A minibinder against proteasome subunit alpha

We start with a helical minibinder of 64 residues, which lays its third helix across a helical face of proteasome subunit alpha from Jonesia denitrificans. Every structure here is a computer model, and every effect on binding is predicted from such models rather than measured.

The target: MSMPFYISPEQLMADRADYARKGIARGRAVIVATCTEGIVFATENHSQALHKISEIYDRIGFAAVGKYNEFEALRVAGIRYADLRGYSYDRSDVTARALAHAYAQTLGTAFTTESKPMEVEVVVAELGHDASRDEIYHLSYDGSVAQEHGCVVIGGDQDTIDAVFRSSWEPTMSLADTLTAITQALSQPPQKDAEHTMVTPAPTYEAALLDRSRPRRTFRRLTVTDFVPSTQGTRS

The starting binder: MTEEELDEIEKFFIEEGRKYMSGDWFEAFEKILEESKDSKSLREREEVLDIQLLQLLFFMVRNR

Folding the sequences together gives this model.
């Protein structure tokens, strides 16, 4: 029996949501978390040029998953928005809350009016003077916004990764301990024979910190030395 | 901001939005701005323009 060609409005919206979720789930997850030193962002990313984590403003960071060209346009628009607002008003008037609302409306309008939804999820985070004042906003492809408490995982197998991360993370941990928890949550089990016969490339991480010790320009990228276990004691 | 300054900014947003946005998206954008002009205080109109600014910038970036 052939299917009717009519699709109800409810089924059309469900199909659009399913399309966006599947595209987002195929990407590598990003973790954003409070720690003592600030807000850390981390993801597995093998590209040196195509960043998923970026600075927006003095105390505001951006992370995204999904289609690069789609979230790159959002990132650039967000930077311009922040610069224009900071120039026209006070720099303290540039907030992650306002940016999250603006992003949410853009994503929501795309979800309802475009031929296909954007395949992205976004986090904007603002560094507080202490961990209890950190703000983390999660923007979904449909324009919904949630304020997250302390950490969030977007993309990939996010429920599983979130459960693993939260099992070992607390907001009072150091950056080093938080990065260890992040890598455990993001990594796959070691390949059984990697040290003997088959070589798999080590995971490459893209990571950054909104650094609480800085008064301005708090965003700084983290290097591989920040991910080295404390047995070396090396820091970058 | 004065009412006249807000009117000029809204006019600019509508003109630029018409260039860059798709039909249904532009109609939603224009409707929000027109309803704001008729029904909101000057402070509230500024807040609406702020939210709509990111949409406009997004399309300017995307459609380059």
């Amino acid at each position: 029996m052939s299917m009717p060609f009519y699709i109800s409005p409810e089924q059309l919206m469900a199909d659009r949501a399913d399309y966006a979720r599947k595209g987002i789930a195929r990407g590598r997850a990003v973790i954003v978390a409070t720690c003592t030193e600030g807000i850390v962002f981390a993801t597995e990313n093998h590209s040196q040029a195509l960043h998923k984590i970026s600075e927006i403003y003095d105390r505001i960071g951006f992370a995204a998953v999904g289609k690069y060209n789609e979230f790159e346009a959002l990132r650039v628009a967000g930077i311009r928005y922040a610069d224009l607002r900071g120039y026209s008003y006070d720099r303290s008037d540039v907030t992650a809350r306002a940016l999250a609302h603006a992003y949410a409306q853009t994503l929501g309008t795309a979800f309802t009016t475009e031929s296909k939804p954007m395949e992205v999820e976004v986090v904007v985070a603002e560094l507080g003077h202490d961990a209890s004042r950190d703000e983390i906003y999660h923007l979904s492809y449909d324009g919904s916004v949630a304020q997250e408490h302390g950490c969030v995982v977007i993309g990939g197998d996010q429920d599983t990764i979130d459960a693993v991360f939260r099992s070992s993370w607390e907001p009072t941990m150091s950056l080093a301990d938080t990065l260890t928890a992040i890598t455990q949550a993001l990594s796959q089990p070691p390949q059984k024979d990697a040290e003997h016969t088959m070589v798999t490339p080590a995971p490459t991480y893209e990571a950054a910190l909104l650094d609480r010790s800085r008064p301005r320009r708090t965003f700084r990228r983290l290097t591989v030395t920040d991910f080295v276990p404390s047995t070396q004691g090396t820091r970058s | 901001m004065t009412e006249e300054e807000l009117d000029e900014i809204e006019k600019f947003f509508i003109e630029e939005g018409r260039k860059y946005m798709s039909g249904d998206w532009f109609e939603a954008f224009e409707k929000i701005l027109e309803e704001s002009k008729d029904s909101k205080s000057l402070r509230e109109r500024e807040e609406v323009l702020d939210i709509q600014l990111l949409q406009l910038l997004f399309f300017m970036v995307r459609n380059r």

At the center, binder Leu53, Leu54, Leu57, Phe58 and Val61 cover a largely nonpolar patch around target Ala77 and Tyr81. On one side, binder Asp50 pairs with target Arg85. On the other, Trp25 from the binder's second helix rests near target Thr109 and Ala110. We compare each variant with the best design so far, which we call the reference.

1. The variant p.Ile51Ser with p.Phe58Arg gives a large predicted loss in affinity. In the reference, binder Ile51 touches target Gln105, and Phe58 nestles among target Ala73, Leu74, Thr106 and Met118. The variant has no reliable placement. Putting a polar and a charged side chain on this nonpolar face is a plausible cause, though we cannot separate the two.

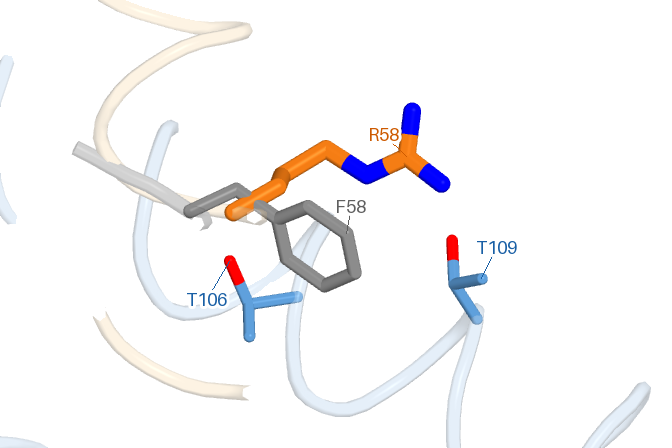
Here is p.Phe58Arg near target Thr106 and Thr109, with the earlier binder superimposed, the old side chain gray, the new one orange and target residues blue. In every panel, a dashed line is a polar contact in that particular model; a bond that most other predictions lack is treated as absent in the text.

2. With p.Phe58Val and p.Arg62Lys, modelled binding appears essentially unaffected. The smaller Val58 trades the ring's contacts for target Ala77, while Lys62 leans on target Ala73 instead of forming a salt bridge with Glu114. Binder Glu46 gains a hydrogen bond to target Tyr89. Gains and losses may cancel, and we keep the reference.

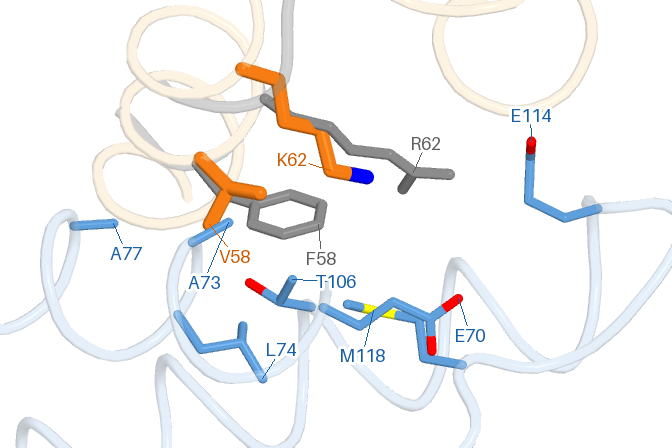
The mutations p.Phe58Val and p.Arg62Lys, with target Ala73, Leu74, Ala77 and Glu114.

3. Carrying p.Gln55Leu and p.Phe58Val, the binder is expected to attach far less firmly. Both original side chains meet target Thr106, and without them the model finds no dependable pose. Since Val58 is tolerated in variant 2, suspicion falls on losing the polar Gln55, or on the combination.

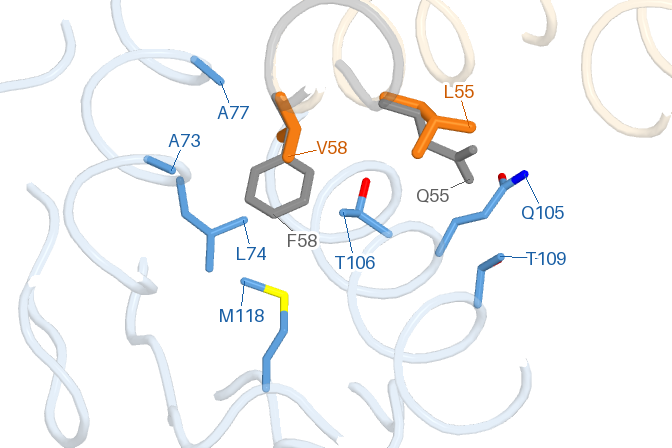
The mutations p.Gln55Leu and p.Phe58Val, with target Ala77, Gln105 and Thr106.

4. For p.Trp25Ser, p.Glu46Val and p.Val61Trp, the prediction is strongly unfavorable. In the reference, Trp25 spreads over target Thr106, Thr109, Ala110 and Glu114, Glu46 grazes target Tyr89, and Val61 fits against target Ala73 and Val76. The new contacts are uncertain. Serine may leave a gap while the new tryptophan crowds a snug site.

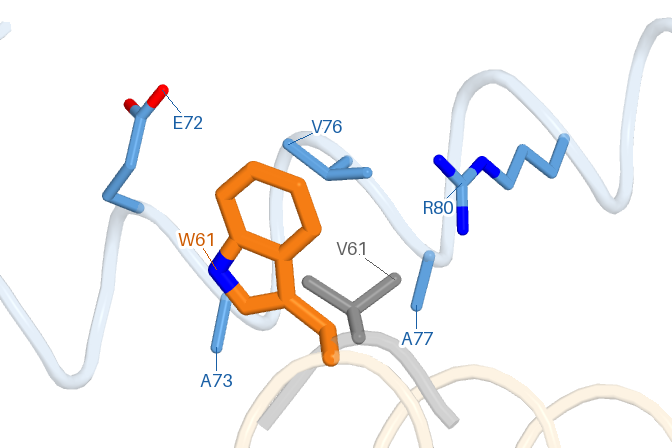
The mutation p.Val61Trp, with target Ala73, Val76, Ala77 and Arg80.

5. If p.Trp25Tyr, p.Glu46Gln and p.Gln55Tyr are tested together, we predict they come out far behind the reference. Two of the binder's contacts with target Thr106 change at once, along with its marginal one at Tyr89. No trustworthy pose emerges, so the contacts cannot tell us which mutation matters.

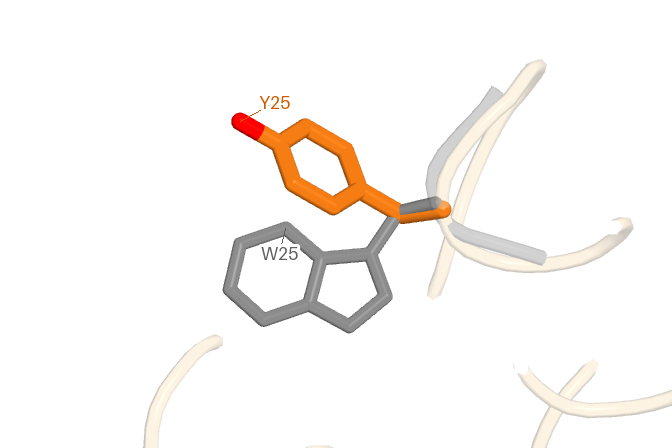
The mutation p.Trp25Tyr, with the earlier binder superimposed.

6. The variant p.Glu47Pro with p.Ile51Val gives about the same computed affinity. Binder position 47 has no lasting target contact either way. Val51 keeps target Gln105 and adds Ala102, and binder Gln52 gains a hydrogen bond to Gln105. However, binder Ser22 and Asp50 lose theirs to target Glu114 and Tyr81, perhaps evening things out. The reference stands.

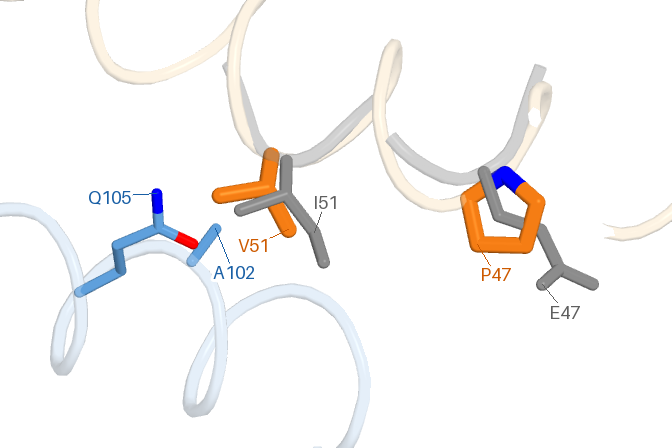
The mutations p.Glu47Pro and p.Ile51Val, with target Ala102 and Gln105.

7. In the presence of p.Glu46Phe and p.Phe58Ile, predicted binding appears greatly diminished. A charged residue that skims target Tyr89 becomes aromatic, and the ring beside target Leu74 and Met118 becomes a branched chain. The binder cannot be placed with confidence, leaving the cause open.

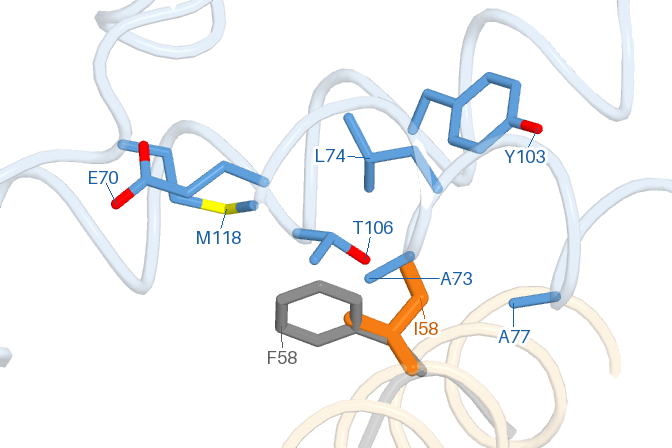
The mutation p.Phe58Ile, with target Leu74, Ala77, Thr106 and Met118.

8. Carrying p.Trp25Tyr and p.Arg64Trp, the binder is predicted to attach more firmly. Tyr25 keeps the old ring's contacts with target Thr109, Ala110 and Glu114, losing Thr106. At the binder's end, Arg64 sits close to target Arg80, positive against positive, whereas Trp64 lies against that arginine. Relief of repulsion is a likely contributor, though neither mutation is isolated. Both enter the new reference.

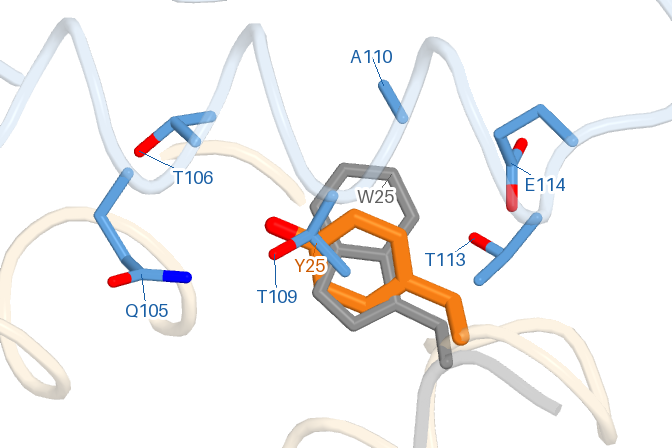
The mutation p.Trp25Tyr, with target Thr106, Thr109, Ala110 and Glu114.

9. For p.Ile32Asn with p.Leu54Ile, the computed effect is strongly unfavorable. Binder Leu54 reaches target Ala77, Tyr81, Ala102 and Tyr103, but Ile54 meets only Ala102 and Gln105, and the whole binder sits differently. Position 32 loses its faint touch on target Gln105. Isoleucine branches closer to the backbone than leucine, which may fit this central site poorly.

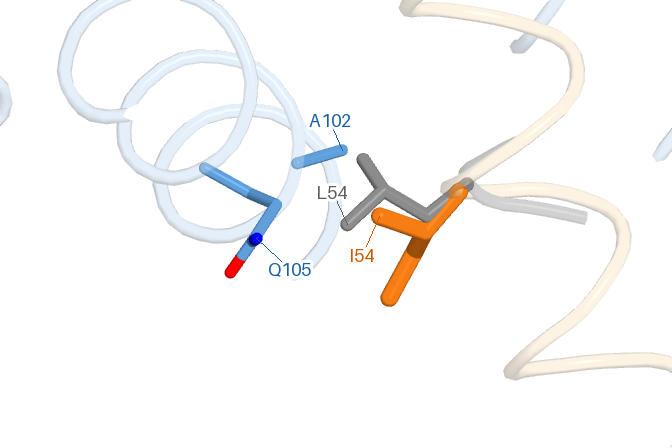
The mutation p.Leu54Ile near target Ala102 and Gln105, with the earlier binder superimposed.

10. If p.Ser22Thr, p.Tyr25Phe and p.Glu35Asp are tested, they are expected to fall far behind the reference. There, Ser22 hydrogen-bonds to target Glu114, Tyr25 lies against the same residue, and Glu35 has no stable partner on the target. The variant yields no convincing pose, and the contacts do not explain why such conservative mutations cost so much.

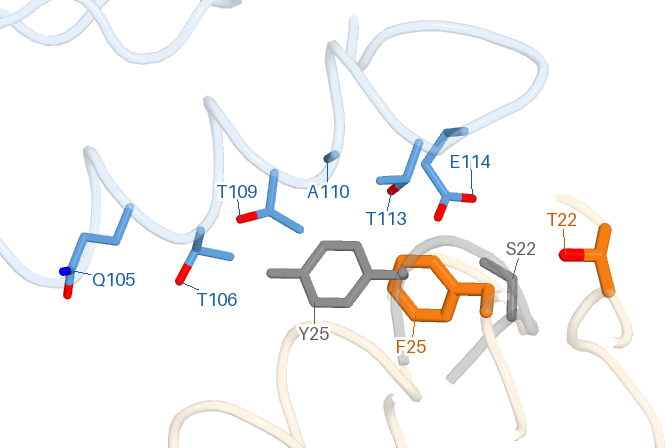
The mutations p.Ser22Thr and p.Tyr25Phe, with target Thr109, Ala110 and Glu114.

11. The variant p.Ile32Asn with p.Phe59Lys leaves predicted affinity about where it is. Phe59 only brushes target Glu114, while Lys59 forms a salt bridge with it, but binder Ser22 loses its hydrogen bond there. Neither mutation is kept. Asn32, still grazing target Gln105, is tolerated here, which points toward position 54 as the trouble in variant 9.

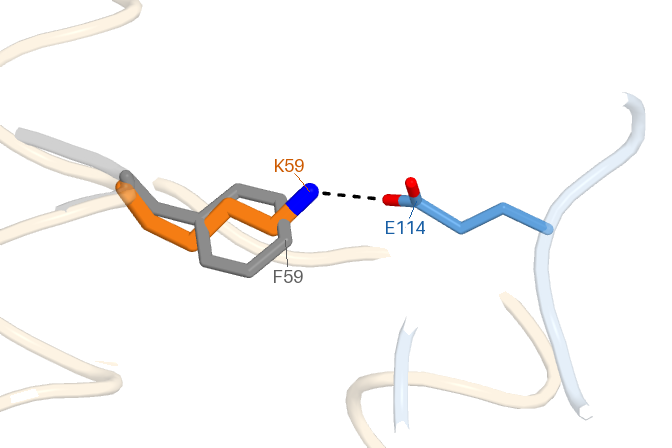
The mutation p.Phe59Lys, with target Glu114.

12. With p.Tyr25Phe and p.Phe58Val, modelled binding appears diminished. Phe25 keeps the tyrosine's partners. Val58 retains target Leu74 and Thr106 and adds Ala77, but gives up Ala73 and Met118. The smaller side chain may bury less surface, yet nearby binder residues gain contacts, so the explanation is incomplete.

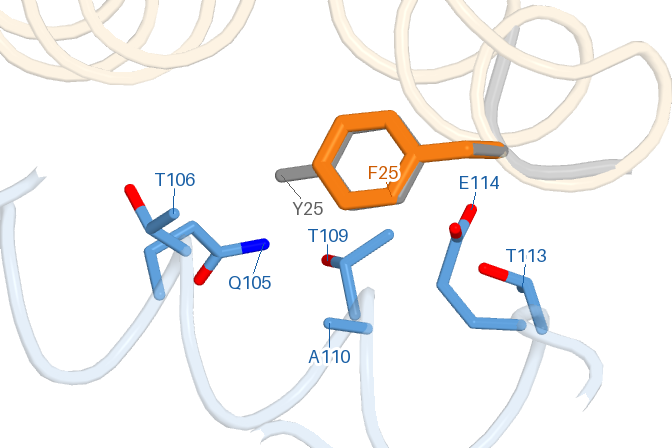
The mutation p.Tyr25Phe, with target Thr109, Ala110 and Glu114.

13. Carrying p.Ser22Thr and p.Trp64Glu, the binder is expected to hold more firmly. Thr22 preserves the hydrogen bond to target Glu114, and Glu64 turns simple packing against target Arg80 into a salt bridge. Binder Asp50, Leu57 and Val61 also gain packing. Position 64 has now gone from positive to neutral to negative, consistent with a benefit from complementing Arg80, although each step includes another mutation. This becomes the reference.

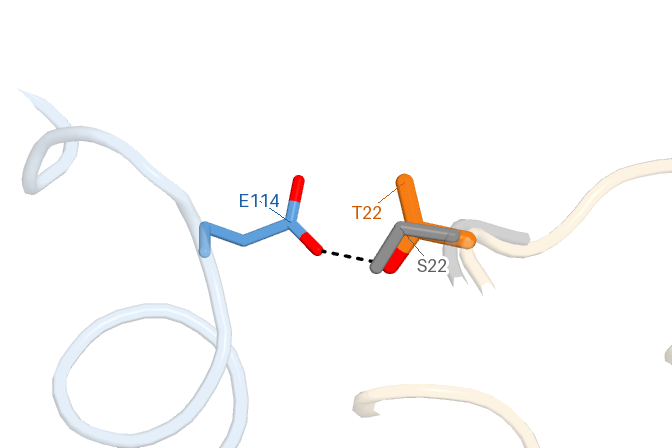
The mutation p.Ser22Thr, with target Glu114.

14. For p.Tyr25Phe with p.Ile32Thr, the prediction is no appreciable effect. The binder's ring still covers target Thr109, Ala110 and Glu114, and Thr32 loses only a glancing contact with target Gln105. The tyrosine hydroxyl seems dispensable in this setting. We stay with the reference.

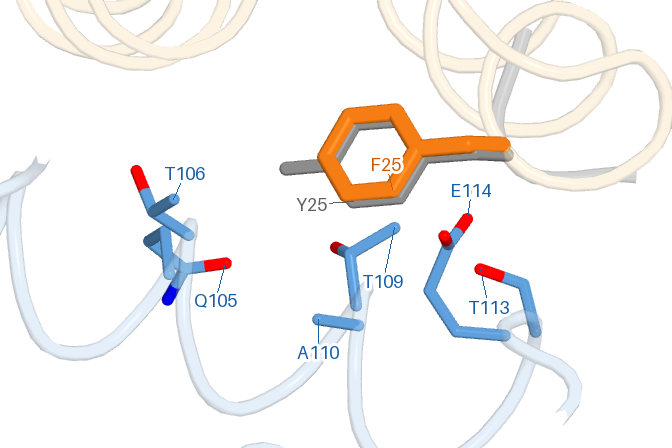
The mutation p.Tyr25Phe, beside target Thr109, Ala110, Thr113 and Glu114.

15. If p.Gln55Asp and p.Leu57Met are tested, we predict they trail the reference. Asp55 stays against target Thr106 and adds a hydrogen bond to it. Met57 keeps target Ala77 and Arg80 but loses leucine's contacts with Tyr81 and Leu84, and binder Thr22 releases target Glu114. The new hydrogen bond, even with a salt bridge from binder Arg62 to Glu114, apparently fails to compensate.

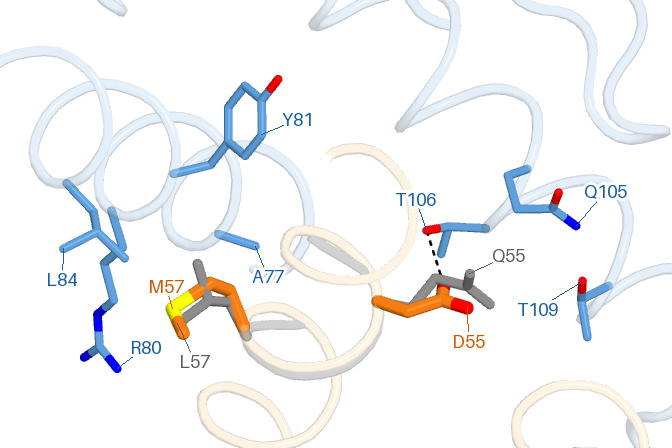
The mutations p.Gln55Asp and p.Leu57Met, with target Ala77, Arg80, Tyr81, Leu84 and Thr106.

16. The variant p.Arg18Lys, p.Gly23Pro and p.Phe58Val gives a large computed loss in affinity. Binder positions 18 and 23 make no consistent target contact before or after, and Val58 settles on target Leu74, Ala77 and Thr106. But binder Thr22, Asp24 and Tyr25 lose contacts with target Glu114, Thr113 and Thr109, respectively. A rigid proline replacing glycine may distort the start of the second helix.

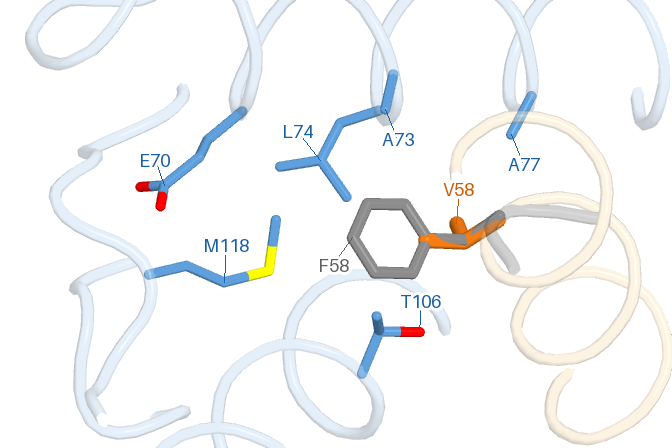
The mutation p.Phe58Val, with target Ala73, Leu74, Ala77, Thr106 and Met118.

17. In the presence of p.Asp24Asn, p.Ile51Val and p.Phe58Val, predicted binding appears slightly enhanced. Asn24 stays against target Thr113 and adds a hydrogen bond to its backbone, plausibly because an amide can donate where aspartate cannot. Val51 adds target Ala102 to Gln105, Val58 trades target Ala73 and Met118 for Ala77, and binder Leu54 reaches target Leu99. No single mutation can claim the small gain, and all three join the reference.

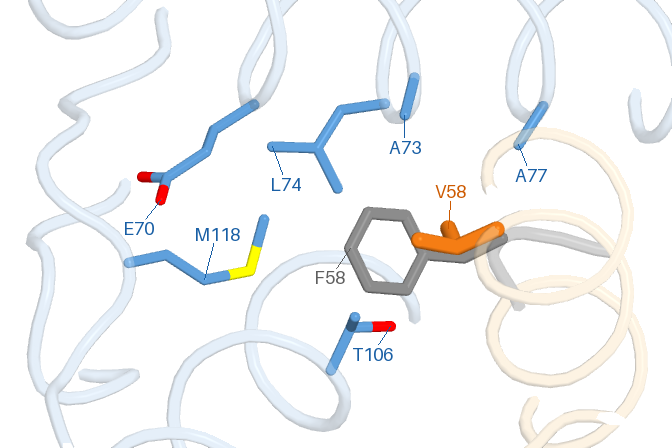
The mutation p.Phe58Val, beside target Leu74, Ala77, Thr106 and Met118.

18. Carrying p.Tyr25Phe and p.Ile32Ala, the binder is expected to attach about as firmly. Phenylalanine again keeps target Thr109, Ala110 and Glu114, while Ala32 drops a marginal contact with target Gln105. As in variant 14, neither the hydroxyl nor the bulk at position 32 seems to add much. Neither mutation is kept.

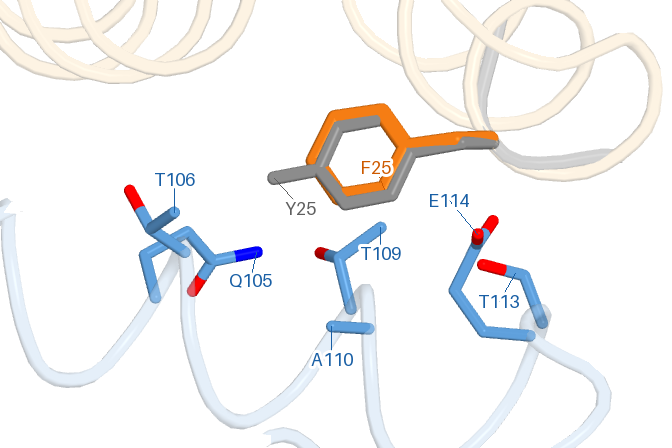
The mutation p.Tyr25Phe, with target Gln105, Thr109, Ala110 and Glu114.

The best design overall is variant 17, predicted to bind far better than the start, with a confidently modelled interface. Relative to the start, it carries p.Ser22Thr, p.Asp24Asn, p.Trp25Tyr, p.Ile51Val, p.Phe58Val and p.Arg64Glu.

Its sequence: MTEEELDEIEKFFIEEGRKYMTGNYFEAFEKILEESKDSKSLREREEVLDVQLLQLLVFMVRNE

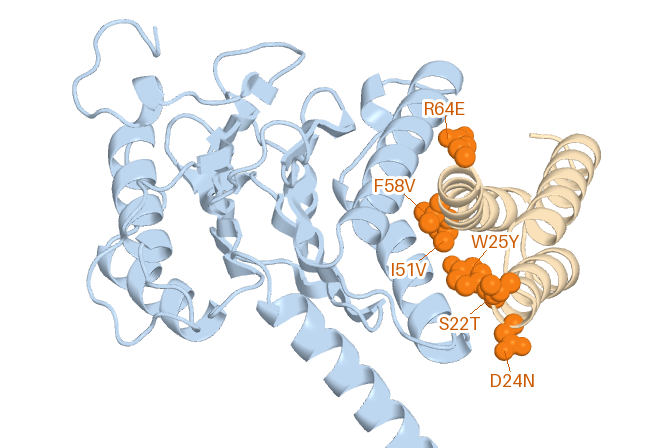
The whole final complex, with the target pale blue, the binder pale orange and side chains that differ from the start as orange spheres.

So what does this target want? The predictions favor a nonpolar face on the binder's third helix. Leucines at 53, 54 and 57 gather around target Tyr81, with Leu54 reaching across to Leu99, Ala102 and Tyr103. Valines at 51, 58 and 61 meet the target's alanines. Valine at 58 depends on its company, appearing in losses as well as in a tie and a slight gain.

Around that core, the predictions favor matched polar partners: binder Asp50 for target Arg85, Glu64 for target Arg80, Gln55 beside target Thr106, a hydroxyl at 22 for target Glu114, and an amide at 24 for the backbone of target Thr113. Binder position 25 suits an aromatic ring, with tyrosine retained and phenylalanine comparable in the later designs.

They argue against a positive charge facing target Arg80, arginine at binder position 58, proline at 23, and replacing Leu54, Gln55 or Leu57, as well as a small residue at 25 combined with a bulky one at 61. Each of these lessons is inferred from mutations made together.